# Mutating an antibody Fv against Drosophila Pdzd8

The surface that this antibody came to cover on PDZ domain-containing protein 8 (Pdzd8) of Drosophila melanogaster was largely helical, bordered by strands and loops. It offered a mixture of hydrophobic, polar and charged side chains. Every structure here was computed, and every change in binding is a prediction rather than a measurement.

Target sequence: HQESLRRASALVSLNFVMQFLFHEFKNSNRVRKWFYRKLSIELDELISKTTTGKLLDKLTIKELELGDQFPDVKSLSVHNVELDKDEQRIENLDLLLDINYVGNFTTSIDADMVLGKKGSITLRVKQLSGMARLQFTRKPYTHWSISFLGDPELILDIESKYQGRQMQSNITNLISNQIRKAVRRKHTLPNYKLRYKP

Starting Fv: VH: QVQLVQSGAEVKKPGASVKVSCKASGGTFSNYAIHWVRQAPGQGLEWIGYIIPLFGITGYNQKFKNRVTMTRDTSTSTAYMELSRLRSEDTAVYYCARGSYSDSGYEYFDYWGQGTTLTVSS VL: DIQMTQSPSSLSASVGDRVTITCKASQSVSYSGDSYMNWYQQKPGKAPKLLIYAASSLQSGVPSRFSGSGSGTDFTLTISPVQAEDFATYYCQQSYSDPYTFGAGTKLELK

This is the structural model for those sequences.
């Protein structure tokens, strides 16, 4: 009984610290530029490298808001730690995180389409939850990565327009499914690819 | 060097189950998906599914979903595939393969087990 | 499910020839400029061996006479010049969406 209360207190403290740090950094230029850059790269790839992109002249990010909460960590465990033979440096660190995000990350994108047509999409992340792996490794080079272990639960609030008119729900659902597919392809094992150098 | 060693050949009757093992050595077991692929005599390759040993996350080809179970034992670096309600059509060589990834997330099977021959006959 | 159509199903070649094997997917296996197409070689009684990943990237230890190209739905494996050890069956495989699927194979035989 006291052991479960102690574990619950530790998680509450962790989440409080992470929410505090999020509040301190969410409007920093470095953090906002990082998200803007990542989204811009995905939009440029959509235009240049997909069939849907052939219908698009330009995509413009009109809104990028990180939301009002950091993901809540419901559990955290150290799965694996490997040390350098002689130096006691960490060579590999695997963390398992059960996360739940309800912070309303929001982005709005305007599309200039072929033949002078206009579209827009506003996307809000209502829920993103699942078991994630956070790995630090020094091989082949020093980096860390994050990925979901299976398809995460992802609930999106999407508003889309074509020529100023609200798009039909089936088209909005297709956009939602494309977003889910991108998350699975780029951020879920076995297909994860997000890397970050410290 | 990474090496995958599979269990030996099996002969089963229709309706039975088979459990094939795949032991990994010479590398990190937990970080790589282990895929299972089969090949019927004189036929091509058919993907069955995968397991990610780190937490036992699986994904199955819908064709096998109700008949296949994949498990692992991280302490022995061994993955398992169990196929139930066997039919004569399940006669094949069953391979395990390690799923590796590029930085861009391209999954490919860079190491394969030697194969386990399953014969299902009445 | 994405169907992978390989052609030809078999071909004969002499050592020194240039050989081209094609693979057509029933829908695009490319996303954001990345192509999720792999090529494997299989000799009788042996497990498949990876040759090419990401449509055109040569696996470590594979001779440079093997090359891959293509995007979207159309992909090609080229062997030039064919060597005696290259007589085998070749499979394409998409890793774009579940279930992962293979082509039916192309058997390369000594003429």
């Amino acid at each position: 009984h006291q052991e479960s209360l102690r574990r619950a207190s530790a998680l509450v403290s962790l989440n409080f610290v992470m929410q505090f740090l999020f509040h301190e950094f969410k409007n920093s230029n470095r953090v906002r530029k990082w998200f803007y850059r990542k989204l811009s790269i995905e939009l440029d790839e959509l235009i240049s490298k997909t069939t849907t992109g052939k219908l698009l002249d330009k995509l413009t990010i009109k809104e990028l808001e990180l939301g009002d909460q950091f993901p809540d960590v419901k559990s955290l465990s150290v799965h694996n730690v490997e040390l350098d033979k002689d130096e006691q440096r960490i060579e590999n660190l695997d963390l398992l995180l059960d996360i739940n995000y309800v912070g309303n990350f929001t982005t709005s994108i305007d599309a200039d389409m072929v033949l002078g047509k206009k579209g827009s999409i506003t996307l809000r992340v209502k829920q993103l939850s699942g078991m994630a792996r956070l790995q630090f490794t020094r091989k082949p080079y020093t980096h860390w990565s994050i990925s979901f272990l299976g398809d995460p639960e992802l609930i999106l609030d999407i508003e889309s327009k074509y020529q100023g008119r609200q798009m039909q729900s089936n088209i909005t659902n297709l956009i939602s499914n494309q977003i889910r597919k991108a998350v699975r392809r780029k951020h879920t094992l076995p297909n994860y690819k997000l890397r970050y150098k410290p | 060097q990474v090496q995958l060693v599979q269990s030996g050949a099996e002969v089963k009757k229709p309706g039975a189950s088979v459990k094939v093992s795949c032991k990994a050595s010479g590398g990190t077991f937990s970080n790589y998906a282990i895929h299972w692929v089969r090949q019927a005599p004189g036929q091509g390759l058919e993907w069955i599914g995968y397991i990610i040993p780190l937490f036992g996350i699986t994904g199955y080809n819908q064709k096998f979903k109700n008949r296949v179970t994949m498990t692992r034992d991280t302490s022995t670096s061994t993955a398992y595939m169990e196929l139930s309600r066997l039919r004569s059509e399940d006669t094949a060589v069953y391979y395990c393969a390690r799923g590796s990834y590029s930085d861009s997330g391209y999954e490919y099977f860079d190491y394969w087990g030697q194969g386990t021959t399953l014969t299902v006959s009445s | 499910d994405i169907q992978m159509t390989q052609s030809p199903s078999s071909l004969s070649a002499s050592v020194g020839d240039r050989v081209t094997i094609t693979c057509k997917a029933s829908q695009s296996v490319s996303y954001s400029g990345d192509s999720y197409m792999n090529w494997y070689q299989q000799k009788p009684g042996k497990a498949p061996k990876l040759l090419i990943y990401a449509a055109s990237s040569l696996q470590s230890g594979v001779p440079s006479r093997f090359s891959g190209s293509g995007s979207g739905t159309d992909f090609t494996l080229t062997i030039s010049p064919v060597q005696a050890e290259d007589f085998a069956t070749y499979y394409c495989q998409q890793s774009y969406s579940d279930p992962y699927t293979f082509g039916a194979g192309t058997k390369l035989e000594l003429k």

Binder residues are marked HC (heavy chain) or LC (light chain) and numbered sequentially along each chain, not by an antibody scheme. Each round mutated the best design so far. The starting Fv could not be placed reliably on the target.

## Round 1: HC G59→Y + HC S102→T + LC S30→R

These mutations, in CDR-H2, CDR-H3 and CDR-L1 respectively, left the prediction as poor as at the start. They added an aromatic ring, a methyl group and a positive charge, but neither design had a dependable pose from which to read contacts. None was kept.

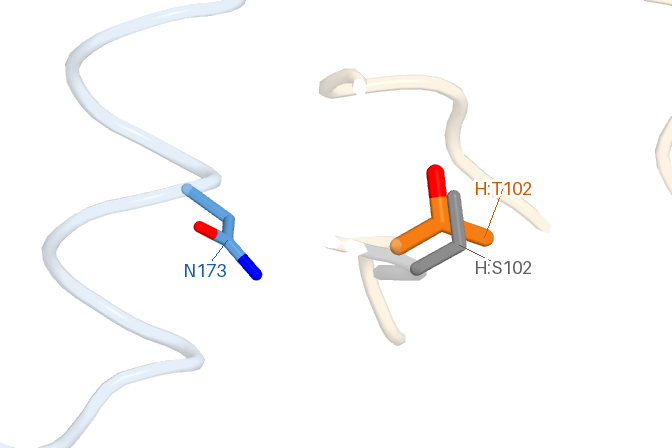
HC S102→T near target N173, with the old binder laid onto the new pose and, as in all close-ups, the old side chain gray, the new one orange and target residues blue. Here and below, any dashes link polar atoms that lie close in one sampled model; the discussion ignores those that don't recur across predictions.

## Round 2: HC G59→E + HC S102→T + HC D103→S

This combination came out level with the start in the prediction. CDR-H2 gained a negative charge while CDR-H3 lost one, and the Fv still found no convincing position on the target. The starting design stayed.

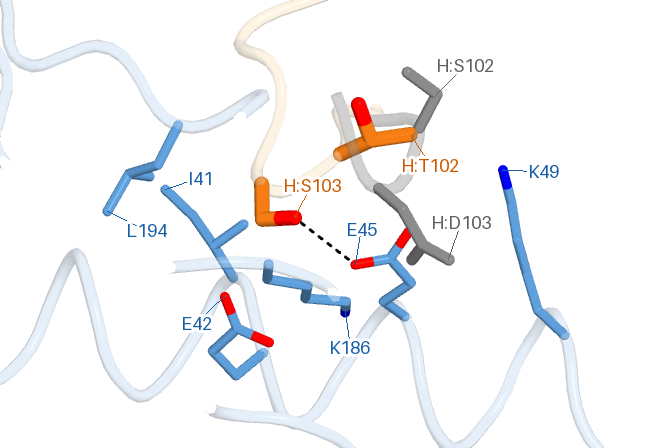
HC D103→S + HC S102→T near target E42, E45, K49 and K186, with the old binder laid onto the new pose.

## Round 3: HC L54→I

Predicted affinity was no better with isoleucine at this CDR-H2 position. The mutation moved a branch in the side chain while preserving its size and hydrophobicity. Placement remained uncertain, and leucine was retained.

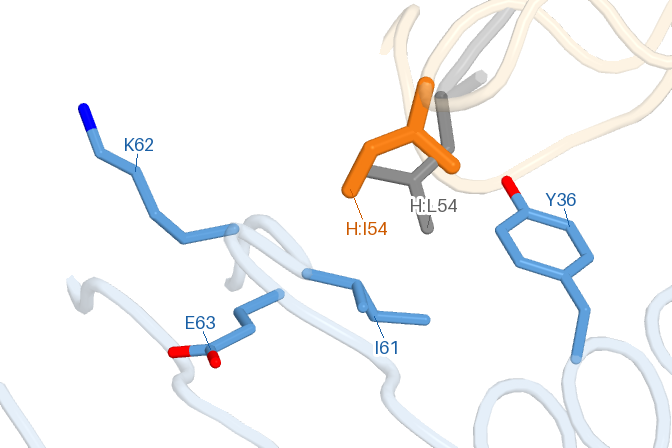
HC L54→I near target Y36, I61, K62 and E63, with the old binder overlaid on the new pose.

## Round 4: HC Y50→W + HC S102→T + HC D103→S

The prediction for this set was as weak as for the start. A larger ring in CDR-H2, combined with the CDR-H3 pair from round 2, produced no trustworthy interface to interpret. Nothing was carried forward.

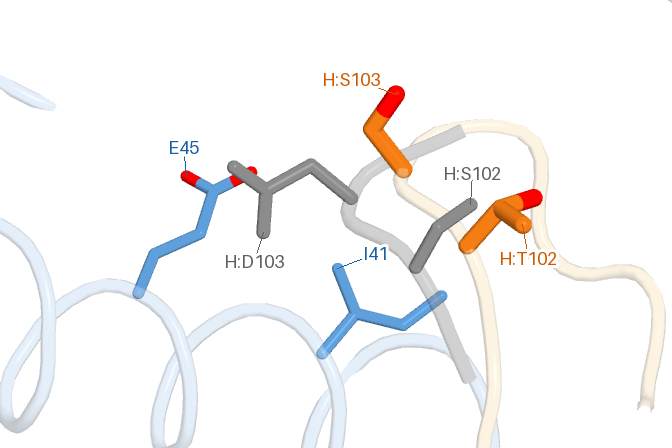
HC D103→S + HC S102→T near target I41 and E45, with the old binder overlaid on the new pose.

## Round 5: HC T58→A + HC D103→S + LC S97→D

With these mutations, the design came out ahead in the prediction and became the best design so far. It now had a credible pose, in which LC D97 in CDR-L3 formed a salt bridge with target R185. HC S103 in CDR-H3 only brushed target N173 and R180, and HC A58 in CDR-H2 made no consistent contact.

An acid facing this basic helix was a plausible source of the gain, although no variant isolated it. HC D103→S had already appeared with other partners in rounds 2 and 4 without benefit.

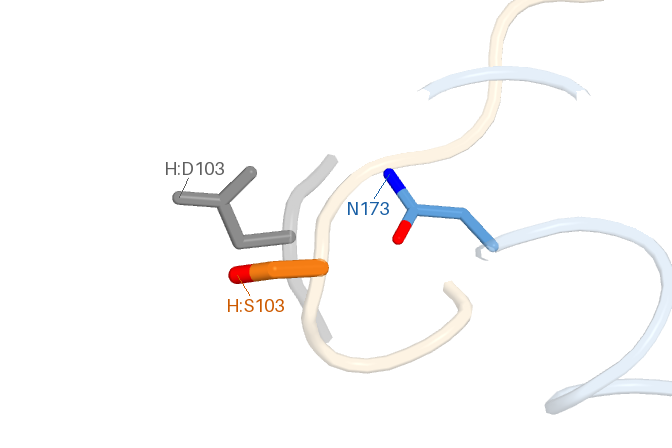
HC D103→S beside target N173, with the old binder laid onto the new pose.

## Round 6: HC T28→K + HC N31→Y + LC D98→N

Predicted affinity was lower with this set, which was discarded. In CDR-H1, HC T28 had only grazed target Q168, but HC N31 had hydrogen-bonded to it, rested against target I171 and made a backbone hydrogen bond with target N170. In CDR-L3, LC D98 had formed a salt bridge with target K181.

The mutant could not be placed reliably. Neutralizing the acid or crowding a small polar site with tyrosine may have been responsible, but the effects could not be separated.

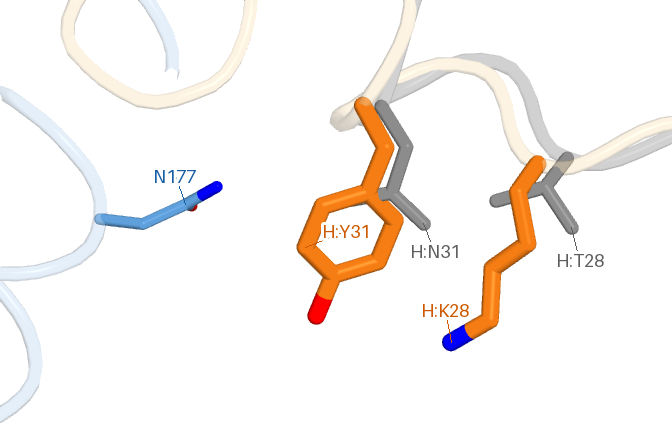
HC T28→K + HC N31→Y with target N177, the old binder superimposed on the new pose.

## Round 7: HC F55→W + HC G59→N + HC S102→T

Predicted affinity was far higher after these mutations, and all three were kept. In CDR-H2, HC F55 had lain against target L55, M113, Y162 and I171. Tryptophan occupied the same hydrophobic patch, contacting target M167 in place of M113. HC position 59 had no stable contact before or after, and HC T102 preserved serine's backbone hydrogen bond to target N173.

Elsewhere, HC G105 gained a backbone hydrogen bond to target N177, and target R180 gained a salt bridge with LC D34 and a hydrogen bond with LC Y36. HC N31 lost its hydrogen bond to target Q168. The broader indole may have seated the whole Fv better, but the credit belonged to the set.

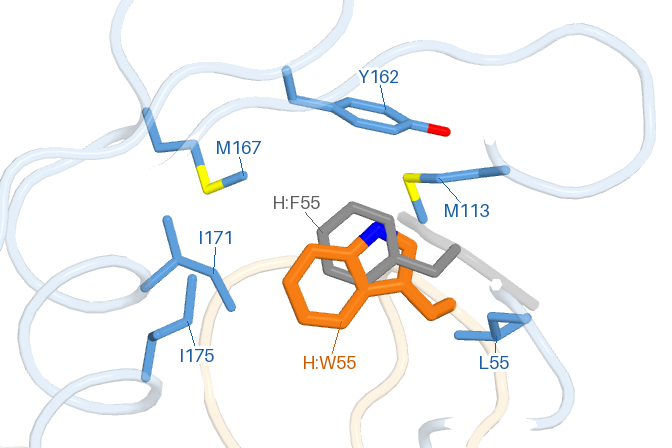
HC F55→W among target L55, M113, Y162, M167, I171 and I175.

## Round 8: HC Y32→T + HC I57→Q

This pair came out far behind in the prediction and was dropped. HC Y32 in CDR-H1 had leaned on target N170, and HC I57 in CDR-H2 on target T52 and L55. Afterwards the Fv had no dependable pose. Removing a ring and putting a polar amide beside a leucine probably cost useful packing, though either mutation could have dominated.

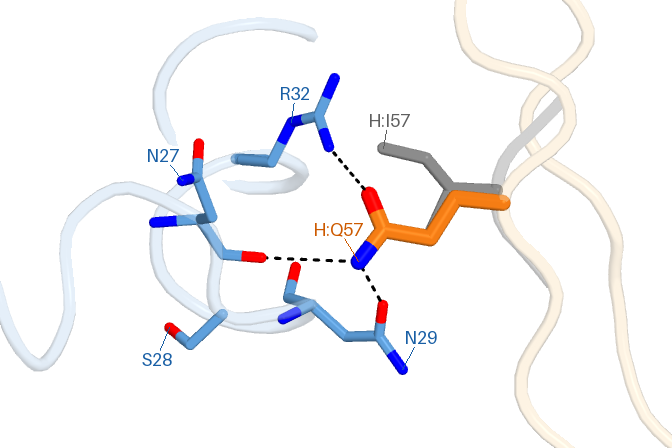
HC I57→Q near target N27, S28, N29 and R32, with the old binder laid onto the new pose.

## Round 9: HC S30→T

Threonine at this CDR-H1 position left predicted affinity about the same, so serine stayed. Neither residue held a steady contact. Nearby hydrogen bonds were reshuffled: HC N31 and HC Y101 lost backbone bonds to target N170, while HC Y32 gained a bond to it and HC N31 regained one to target Q168.

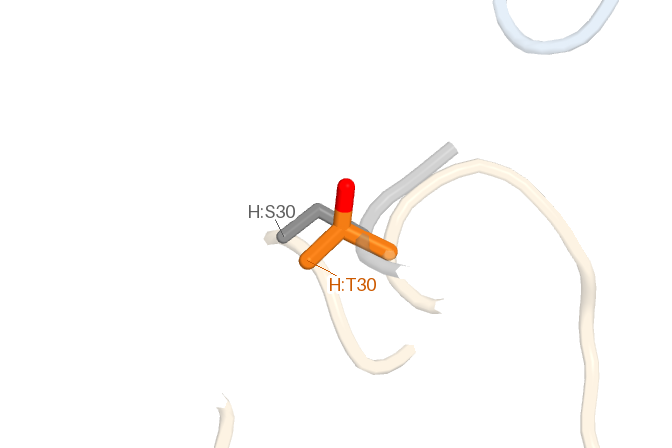
HC S30→T, with no target residue close enough to be drawn.

## Round 10: LC Y31→W

Tryptophan at this CDR-L1 position came out ahead in the prediction and was carried forward. Tyrosine had contacted target D151, P152 and R184. The larger indole gave up the first of these, reached target L154, R180, V183 and T188 as well, and hydrogen-bonded to T188. LC S32 gained a backbone hydrogen bond to target R180, while LC Y36 switched its bond from target R180 to R184.

Here a single mutation accounted for the gain, probably because tryptophan better spanned the space between the target's loop and helix.

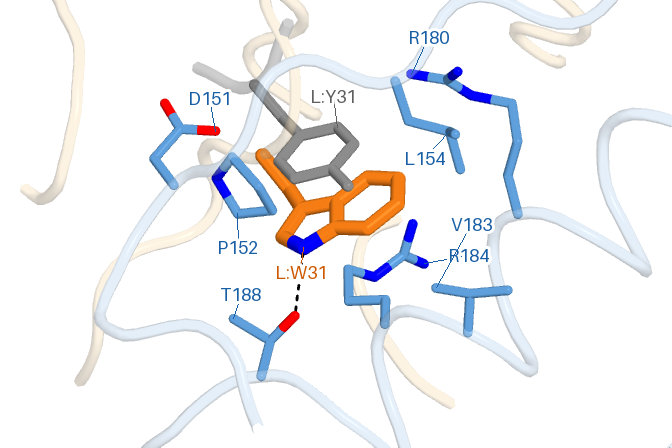
LC Y31→W among target D151, P152, L154, R180, V183, R184 and T188.

## Round 11: HC A33→V + LC W31→F

The pair finished roughly even with the best design so far in the prediction and was not adopted. In CDR-H1, HC V33 pressed against target L174, which alanine had hardly reached. LC F31 kept most of tryptophan's packing, lost target T188 and gained a backbone hydrogen bond to target D151. HC W55 lost contact with target Y162 and M167.

The bond to target T188 therefore seemed dispensable, unless the valine was compensating for its loss.

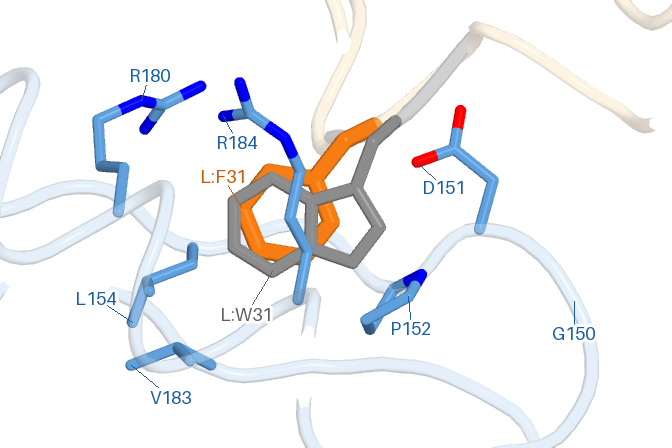
LC W31→F among target G150, D151, P152, L154, R180, V183 and R184.

## Round 12: HC L54→Y + HC Y101→Q + LC D97→W

This combination had far lower predicted affinity and was set aside. HC L54 had sat against target I171. HC Y101 in CDR-H3 had lain along target N173, L174 and N177, with backbone hydrogen bonds to N170 and N173. LC D97 had paired with target R185.

No reliable pose remained. Losing both a central ring and a salt bridge was a likely cause, although added bulk at HC position 54 may also have contributed.

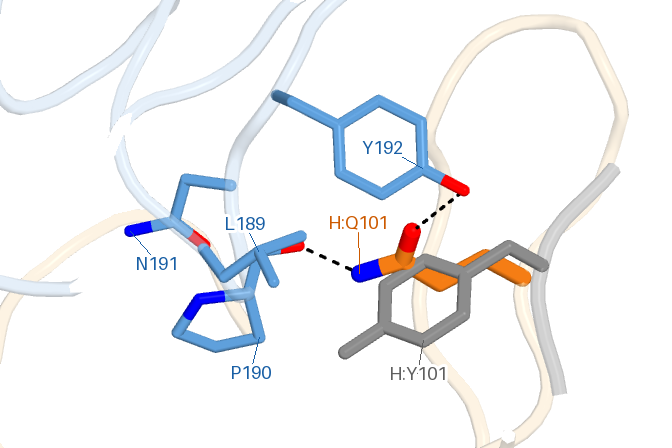
HC Y101→Q near target L189, P190, N191 and Y192, with the old binder overlaid on the new pose.

## Round 13: HC G27→Y + LC S30→R

Predicted affinity hardly moved with these mutations, and neither was kept. HC position 27 in CDR-H1 made no lasting contact as glycine or tyrosine. LC R30 formed a salt bridge with target D151, which serine had only skimmed. Meanwhile, HC W55 lost target Y162 and M167, and HC I57 lost target L55, possibly offsetting the new charge pair.

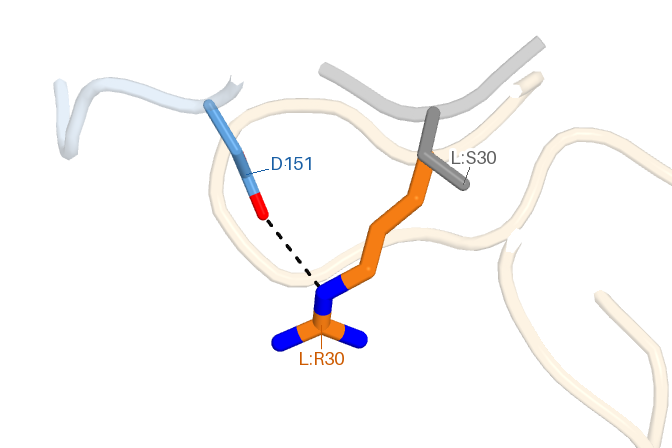
LC S30→R beside target D151.

## Round 14: HC A58→P

Proline at this CDR-H2 position made no appreciable difference to predicted affinity, and alanine stayed. By this stage HC A58 had a backbone hydrogen bond to target K54. Proline lost it and made only glancing contact with target T51, suggesting that the bond contributed little.

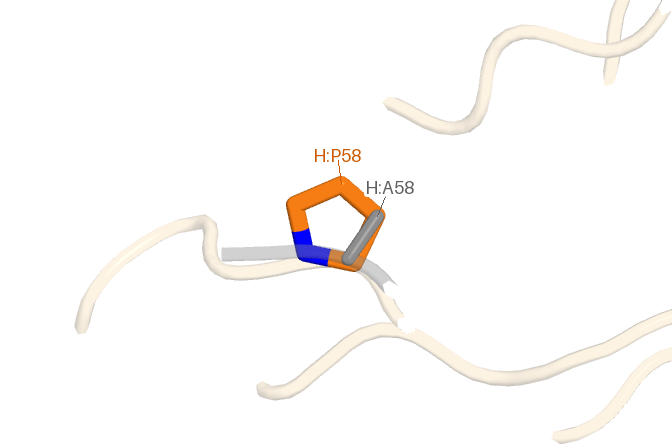
HC A58→P, with no target residue near enough to be shown.

## Round 15: HC I57→V + LC S30→R

In the prediction, this pair roughly tied with the best design so far, which was retained. HC I57 had contacted target T51, K54 and L55, whereas the shorter valine met target T52. LC R30 again formed a salt bridge with target D151, but LC D98 lost its bridge to target K181, and HC W55 lost target Y162 and M167. As in round 13, a new charge pair came with losses elsewhere and no net benefit.

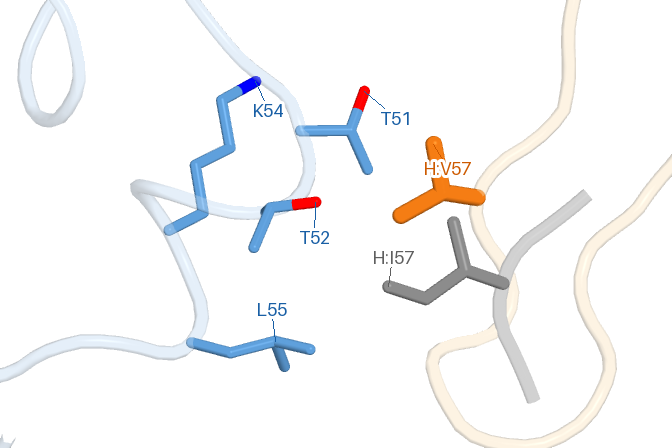
HC I57→V near target T51, T52, K54 and L55.

## The final design

The best design overall came from round 10 and carried HC F55→W + HC T58→A + HC G59→N + HC S102→T + HC D103→S + LC Y31→W + LC S97→D. Its predicted affinity was far higher than that of the start, and its interface was modelled with moderate confidence.

Final Fv: VH: QVQLVQSGAEVKKPGASVKVSCKASGGTFSNYAIHWVRQAPGQGLEWIGYIIPLWGIANYNQKFKNRVTMTRDTSTSTAYMELSRLRSEDTAVYYCARGSYTSSGYEYFDYWGQGTTLTVSS VL: DIQMTQSPSSLSASVGDRVTITCKASQSVSWSGDSYMNWYQQKPGKAPKLLIYAASSLQSGVPSRFSGSGSGTDFTLTISPVQAEDFATYYCQQSYDDPYTFGAGTKLELK

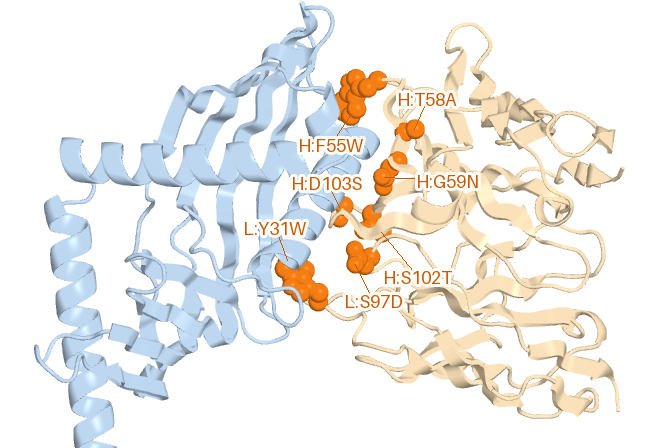
The whole final complex, with the target pale blue, the binder pale orange and side chains that differ from the start as orange spheres.

## What this target wants from a binder

The predictions favored large aromatic side chains at two sites. HC W55 covered the hydrophobic patch around target L55, I171 and I175, supported by aliphatic HC I52, L54 and I57. LC W31 lay between target P152 and the helix bearing R180 and R184, where phenylalanine was also tolerated alongside HC A33→V. In the middle, HC Y101 covered target L174, and CDR-H3 made backbone hydrogen bonds with target N170, N173 and N177.

Opposite the basic target residues R180, K181 and R185, the favored design placed acids: LC D34, D97 and D98.

The predictions disfavored sets that removed the acid at LC D97 or D98, stripped the ring from HC Y32 or Y101, made HC I57 polar, or enlarged HC N31 or L54, although none of those mutations was tested alone. Mutations at the rim, at HC positions 27 and 30 and LC position 30, brought no predicted gain, even when they added a salt bridge.